# Designing a minibinder against an Imm32 family immunity protein

The target is a bacterial Imm32 family immunity protein.

Target sequence: MTVTLNLPDYSPETGLSTDWETGFSVSTSGTANCFHLSANKAGLISLATHLMALAQDDVPTGCHIHYDELNSLEDNSIELVIQKTD

Starting minibinder: NAKNMSVDELRAYVSFQIERMKAGQMTYEEMMRIAGVIQSAAEQAKEKAPDDDELITQAEQLARASIYFLRDGGKGHVYAFSPKVRRHRRKNQ

Predicted complex (target, then binder):
Amino acid sequence: MTVTLNLPDYSPETGLSTDWETGFSVSTSGTANCFHLSANKAGLISLATHLMALAQDDVPTGCHIHYDELNSLEDNSIELVIQKTD
Amino acid sequence: NAKNMSVDELRAYVSFQIERMKAGQMTYEEMMRIAGVIQSAAEQAKEKAPDDDELITQAEQLARASIYFLRDGGKGHVYAFSPKVRRHRRKNQ
């Protein structure tokens, strides 16, 4: 299977795109030893697009996307930060 | 502060600032100047339009994003704004 994702190029002037597919659902939970992320198809596609956007060559090291229950995650989710490193 | 903004003005202001942050156009110095207005806009949305869950949710996202933006020194933080709508409980339930 091949999947094609269309995403805006990163630039300092336009920022990093974090758009969401309609109907998305994402939740997170964890114990000391296990992190669990659950998402529907729209949530999975959205997160995949965010990961690809963050991976673009011109995105600076240290750039990170912050997800919480107010902006996107289902109630009772733990915060999620995805950060680009060296 | 946002006390003199109508509901239509609050909606336009909140949308404008969210789009600026999403586009990477906000600087630390500018956020230092306007964070108080952003927090006021969230309070005014709840006061003036208590049944408008969409406006209140967007204003709250903007308010939280402004706090994180300042904490990170205006660099590298991307708040994952969304069209999520949180249902707000009516007073005196």

All structures and outcomes described here are computational predictions rather than measurements.

## Step 1. Position 23

The verdict on mutating binder alanine 23 to serine is essentially unchanged predicted binding. Ala23, in the first helix, makes a backbone hydrogen bond to target Gly15, whereas serine only grazes target Glu13, Thr14 and Gly15. That bond appears dispensable, and the starting design remains the running best.

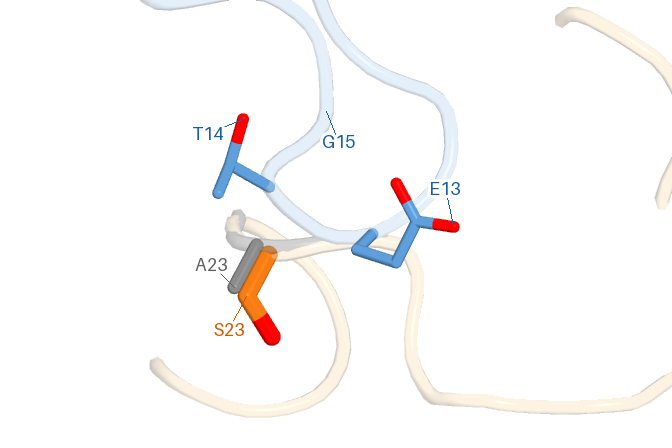
Alanine 23 to serine beside target Glu13, Thr14 and Gly15, with the old side chain gray, the new one orange and target residues blue. Throughout, dashed lines are the polar contacts of just the one model drawn; the text goes by what most predictions agree on, which may be fewer bonds.

## Step 2. Positions 23, 76 and 82

The outcome of alanine 23 to leucine, glycine 76 to isoleucine and serine 82 to alanine is a large predicted loss of engagement. No reliable pose emerges, so only the old contacts offer clues. Binder Gly76 hydrogen-bonds through its backbone to target His64, while Ser82 rests against target Trp20 and Phe24 and bonds to the Asn71 backbone. A branched residue could strain the glycine loop, and alanine lacks serine's hydroxyl, but neither can be singled out.

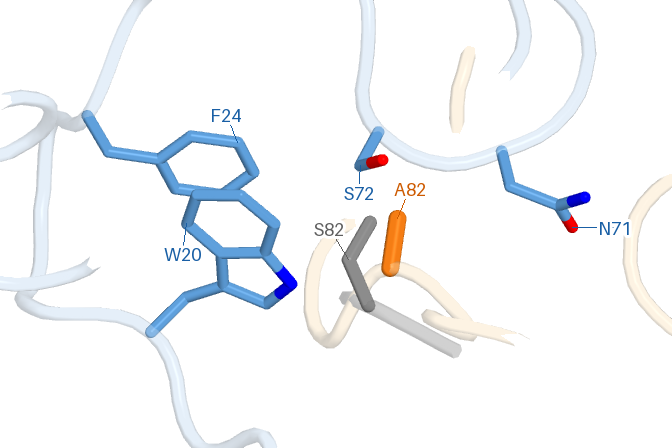
Serine 82 to alanine, with target Trp20, Phe24, Asn71 and Ser72.

## Step 3. Position 24

Glycine 24 to asparagine: predicted binding improves over the running best. In this binder loop, glycine merely brushes target Pro12, Thr14 and Gly15. Asparagine hydrogen-bonds to the Pro12 backbone, and neighboring binder Gln25 gains a bond to the target's Glu13 backbone. An amide suits a loop with accessible backbone groups, and these gains seem to outweigh contacts lost at binder Lys84. The mutation is carried forward.

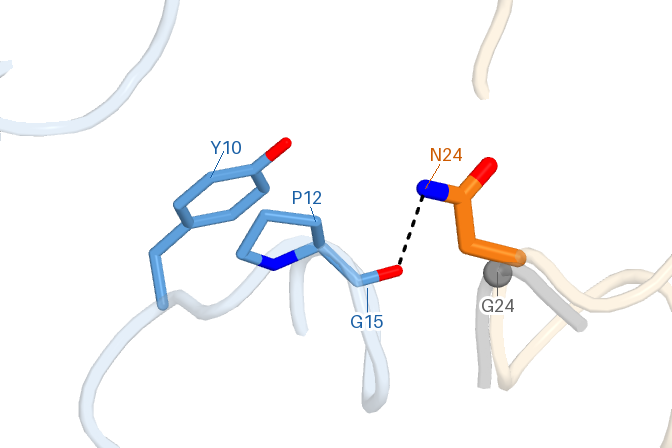
Glycine 24 to asparagine, with target Tyr10, Pro12 and Gly15.

## Step 4. Position 78

The verdict on valine 78 to threonine is reduced predicted binding. Val78 lies in the binder strand that pairs with the target's backbone at His64 and His66, and its side chain packs against target Leu16 and Ile65. Threonine preserves the pairing and the Ile65 contact but loses Leu16. Replacing a methyl with a hydroxyl probably serves these nonpolar neighbors poorly, so valine stays.

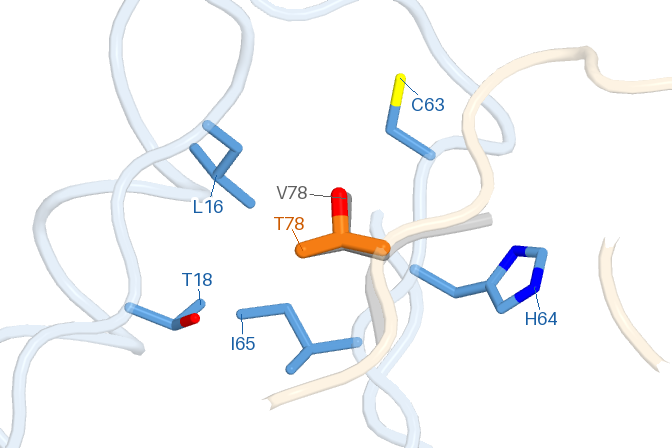
Valine 78 to threonine, with target Leu16, Thr18, Cys63, His64 and Ile65.

## Step 5. Positions 83 and 84

The outcome of proline 83 to glutamate with lysine 84 to glutamine is no appreciable change in predicted engagement. Neither residue at binder position 83 holds a steady contact. Lys84 touches target Ser72, bonds to the Leu73 backbone and forms a salt bridge with Glu74; glutamine instead packs against target Phe24 and bonds to its backbone. The loop seems to trade contacts evenly, and the running best stands.

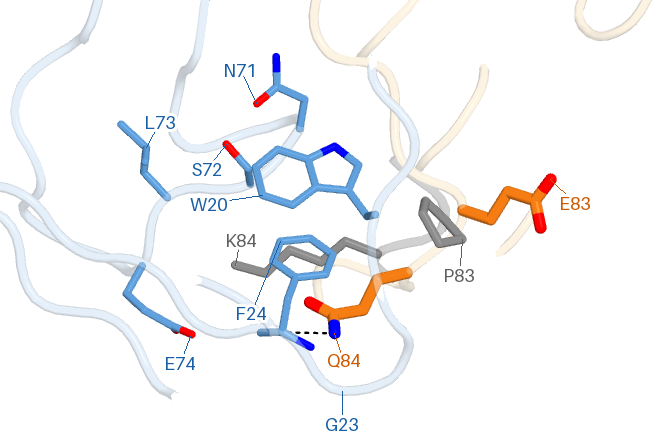
Proline 83 to glutamate and lysine 84 to glutamine, with target Trp20, Phe24 and Asn71 through Glu74.

## Step 6. Positions 8, 77 and 78

Aspartate 8 to glutamate, histidine 77 to serine and valine 78 to histidine: predicted binding improves over the running best. Binder position 8 has no steady contact, and Ser77 gives up histidine's packing against target His64 and His66. His78 keeps the strand pairing and valine's contacts with target Leu16 and Ile65, while adding packing against His64. Elsewhere, binder Gln61 gains a hydrogen bond to the target's Leu70 backbone, and binder Tyr68 to target Asp68. The ring's broader surface may help, but credit belongs to the set, which is carried forward whole.

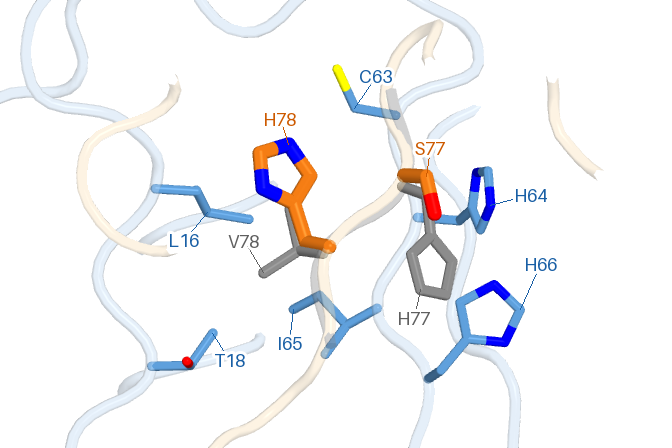
Histidine 77 to serine and valine 78 to histidine, with target Leu16, Thr18 and Cys63 through His66.

## Step 7. Positions 24, 25 and 78

The verdict on asparagine 24 to tyrosine, glutamine 25 to aspartate and histidine 78 to serine is greatly reduced predicted binding. Binder Tyr24 lies against the target loop from Tyr10 to Gly15 but forfeits the Pro12 hydrogen bond. Asp25 loses the bond to target Glu13, whose negative charge may repel it. Ser78 keeps the strand pairing but no longer packs against target Leu16 or His64. Any of these losses could contribute.

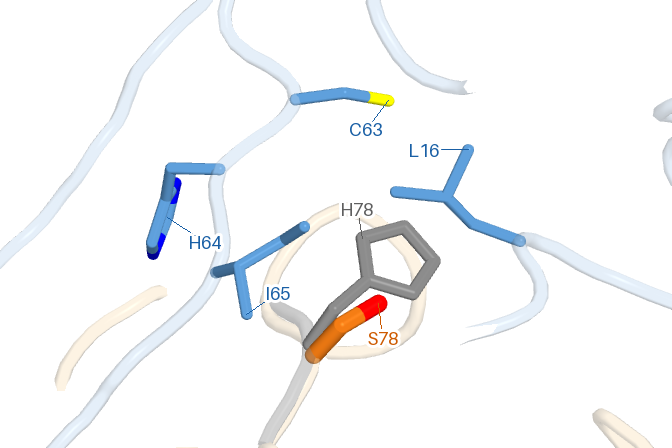
Histidine 78 to serine, with target Leu16, Cys63, His64 and Ile65.

## Step 8. Positions 3, 24 and 78

The outcome of lysine 3 to leucine, asparagine 24 to proline and histidine 78 to glutamine is a large predicted loss. Binder position 3 has no steady contact in either form. Pro24 sits against the target loop but cannot donate a hydrogen bond to Pro12. Gln78 retains target Leu16 and Ile65 but loses its packing on His64. As in step 7, Asn24 and His78 disappear together, leaving their separate importance unresolved.

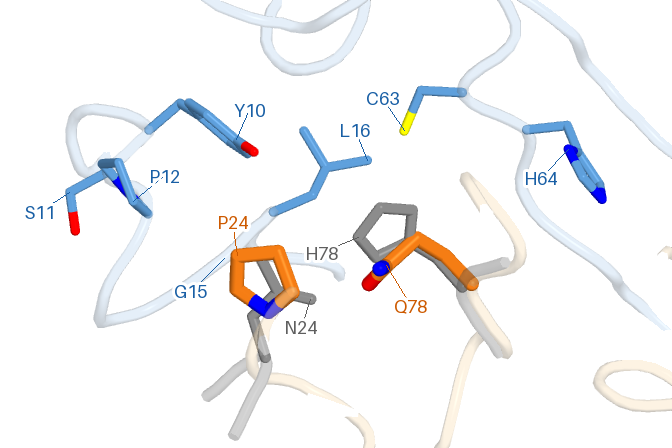
Asparagine 24 to proline and histidine 78 to glutamine, with target Tyr10, Pro12, Gly15, Leu16 and His64.

## Step 9. Position 72

Aspartate 72 to glutamine: predicted binding deteriorates sharply versus the running best. From the binder's third helix, Asp72 hydrogen-bonds to target His64 and His66. Glutamine still touches His64, but the bonds vanish. Because this mutation stands alone, it is good evidence that a short carboxylate suits these histidines better than a longer, neutral amide.

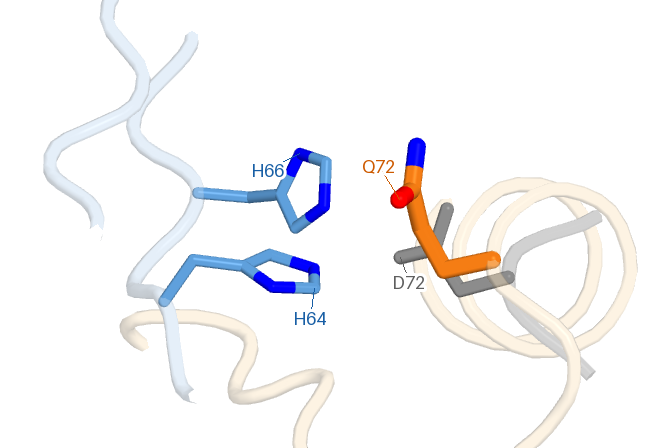
Aspartate 72 to glutamine, with target His64 and His66.

## Step 10. Positions 76, 79 and 80

The verdict on glycine 76 to asparagine, tyrosine 79 to arginine and alanine 80 to valine is greatly reduced predicted binding, with no trustworthy pose. In the running best, binder Gly76 and Ala80 make backbone bonds to target His64 and His66, respectively, and Ala80 nestles against target Trp20 and Tyr67. Binder Tyr79 bonds to target Asp68 and packs against Asn71. Larger residues might crowd the strand pairing, although the cause remains uncertain.

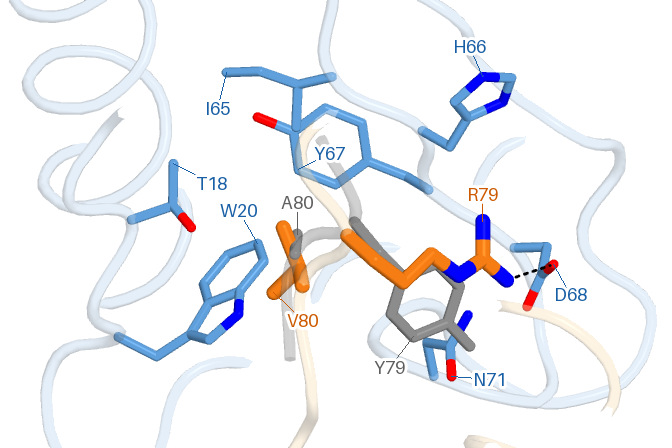
Tyrosine 79 to arginine and alanine 80 to valine, with target Trp20, His66, Tyr67, Asp68 and Asn71.

## Step 11. Positions 23 and 64

The outcome of alanine 23 to serine with arginine 64 to tyrosine is a large predicted loss. Binder position 23 skims the target loop either way. Arg64, in the third helix, forms salt bridges with target Asp68 and Glu69 and packs against Leu70; tyrosine keeps only the packing. Since Ser23 is neutral in step 1, on an earlier design, removing the positive charge from this acidic patch is the likelier cause.

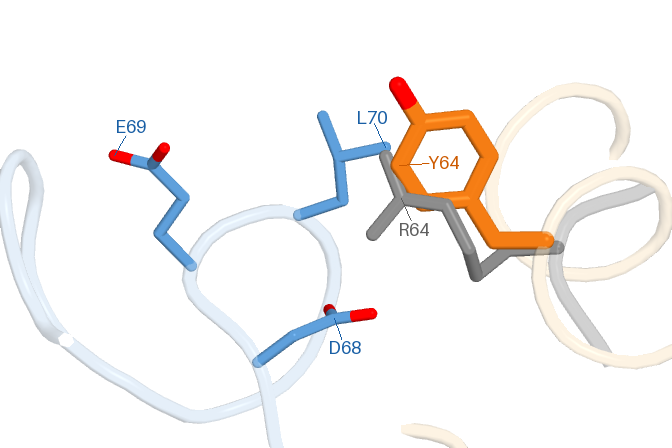
Arginine 64 to tyrosine, with target Asp68, Glu69 and Leu70.

## Step 12. Positions 82 and 86

Serine 82 to asparagine and arginine 86 to tryptophan: predicted binding falls far below the running best. Binder Asn82 keeps the contact with target Trp20 and the bond to the Asn71 backbone, but loses Phe24. Trp86 packs against that phenylalanine, abandoning arginine's salt bridge with target Asp75, its bond to the Glu69 backbone and its contact with Leu70. Lost charge pairing is a plausible explanation, though the mutations are not separated.

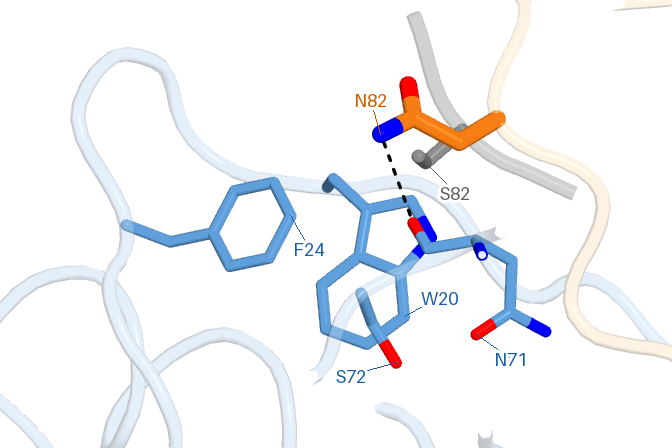
Serine 82 to asparagine, with target Trp20, Phe24, Asn71 and Ser72.

## Step 13. Position 23

The verdict on alanine 23 to asparagine is essentially unchanged predicted binding. Like alanine, asparagine only brushes target Glu13, Thr14 and Gly15, and its amide finds no steady partner. Binder Tyr68 loses its bond to target Asp68 at no evident cost. Alanine stays.

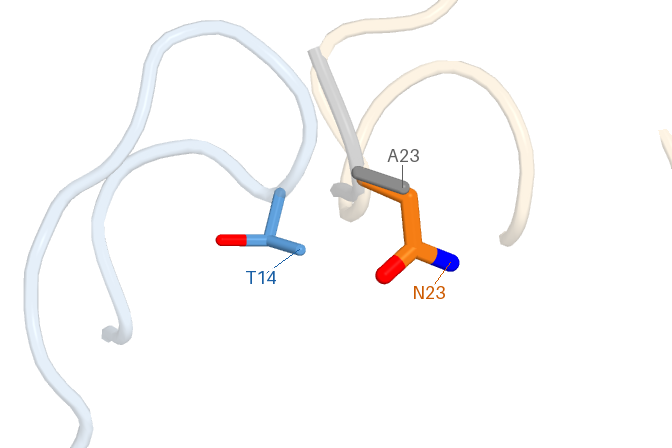
Alanine 23 to asparagine, with target Thr14.

## Step 14. Positions 16 and 57

The outcome of phenylalanine 16 to glutamate with threonine 57 to serine is an improvement in predicted engagement. Binder position 16, in the first helix, has no steady contact before or after, and Ser57, in the third, loses threonine's faint touch on target Leu70. The contacts do not explain the gain. Both mutations enter the running best.

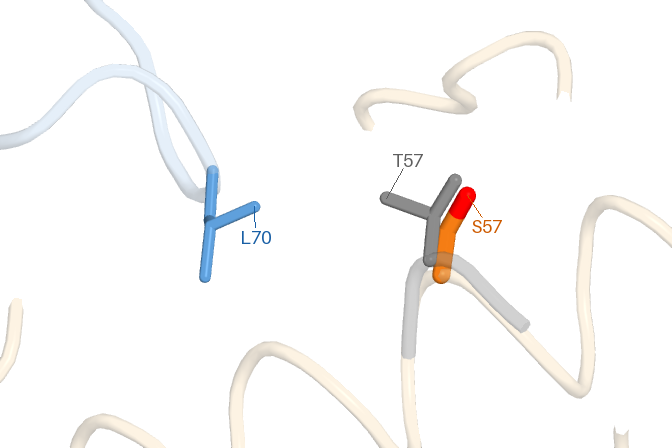
Threonine 57 to serine, with target Leu70.

## Step 15. Positions 26, 35 and 75

Methionine 26 to isoleucine, alanine 35 to serine and lysine 75 to proline: predicted binding deteriorates sharply versus the running best. Binder positions 26 and 35 make no steady contact, and Lys75 only grazes target His64. Pro75 loses that touch, while adjacent binder Gly76 loses a hydrogen bond to His64. Proline may distort the loop leading into the strand, but effects on the binder's fold from the other mutations remain possible.

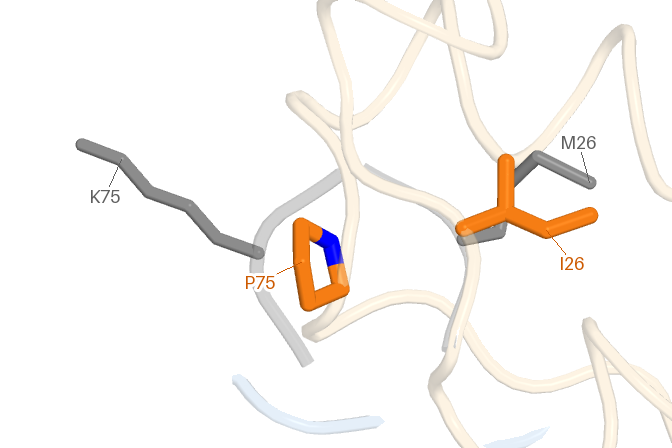
Lysine 75 to proline and methionine 26 to isoleucine, with the old binder laid onto the new pose and no target residue near enough to draw.

## Step 16. Positions 68, 79 and 80

The verdict on tyrosine 68 to histidine, tyrosine 79 to histidine and alanine 80 to glycine is greatly reduced predicted binding, without a dependable pose. In the running best, binder Tyr68 packs against target His66 and bonds to Glu79, while binder Tyr79 bonds to target Asp68. Shorter histidines may fail to reach these carboxylates, and glycine removes the methyl beside target Trp20 and Tyr67. Individual effects cannot be resolved.

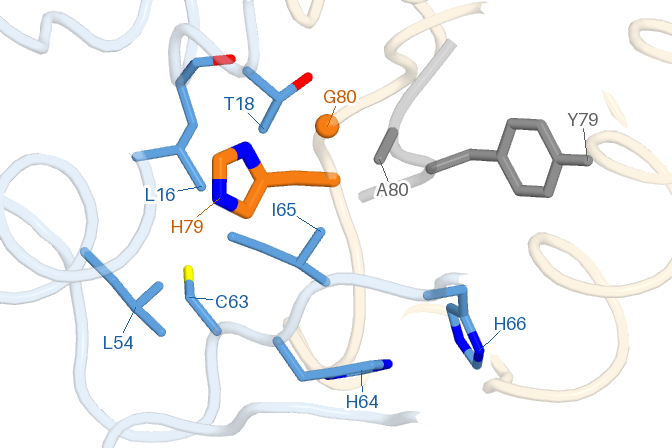
Tyrosine 79 to histidine and alanine 80 to glycine, with the variant laid onto the earlier design's pose near target Leu16, Thr18 and Cys63 through His66.

## The resulting design

The overall best comes from step 14 and carries Glu8, Glu16, Asn24, Ser57, Ser77 and His78. It has a confidently modelled interface and is predicted to bind far better than the start.

Final sequence: NAKNMSVEELRAYVSEQIERMKANQMTYEEMMRIAGVIQSAAEQAKEKAPDDDELISQAEQLARASIYFLRDGGKGSHYAFSPKVRRHRRKNQ

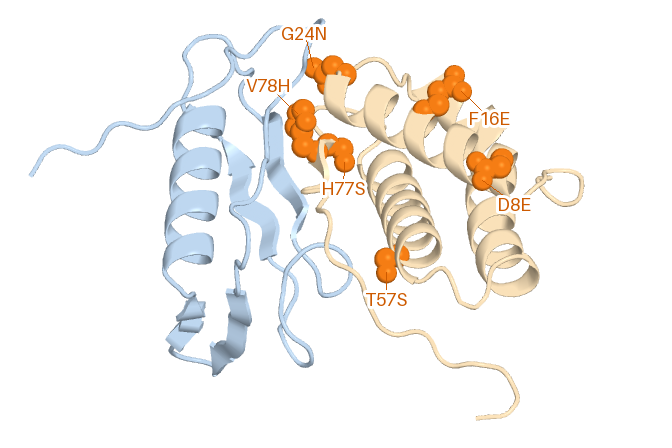
The final complex, with the target pale blue, the binder pale orange and side chains that differ from the start as orange spheres.

## What the target wants

The predictions favor a binder segment, positions 76 to 80, that pairs with the target's backbone at His64 and His66. At binder position 78, they favor histidine covering target Leu16, His64 and Ile65, and disfavor threonine. Binder Asp72 supplies a short carboxylate for the target histidines, and Arg64 a positive charge for target Asp68 and Glu69. Asparagine at binder position 24 offers a hydrogen bond to the nearby target loop, reaching Tyr10 in the final model.

Evidence from combined mutations more tentatively favors keeping binder Gly76 and Ala80, tyrosines at 68 and 79 for target carboxylates, Gln25 and Ser82 for target backbone groups, and Arg86 for target Asp75. Binder position 23 tolerates serine or asparagine, and positions 83 and 84 show some latitude. The changes to avoid are those that neutralize the charged anchors, exchange hydrogen bonds for packing alone, or risk crowding or bending the paired strand.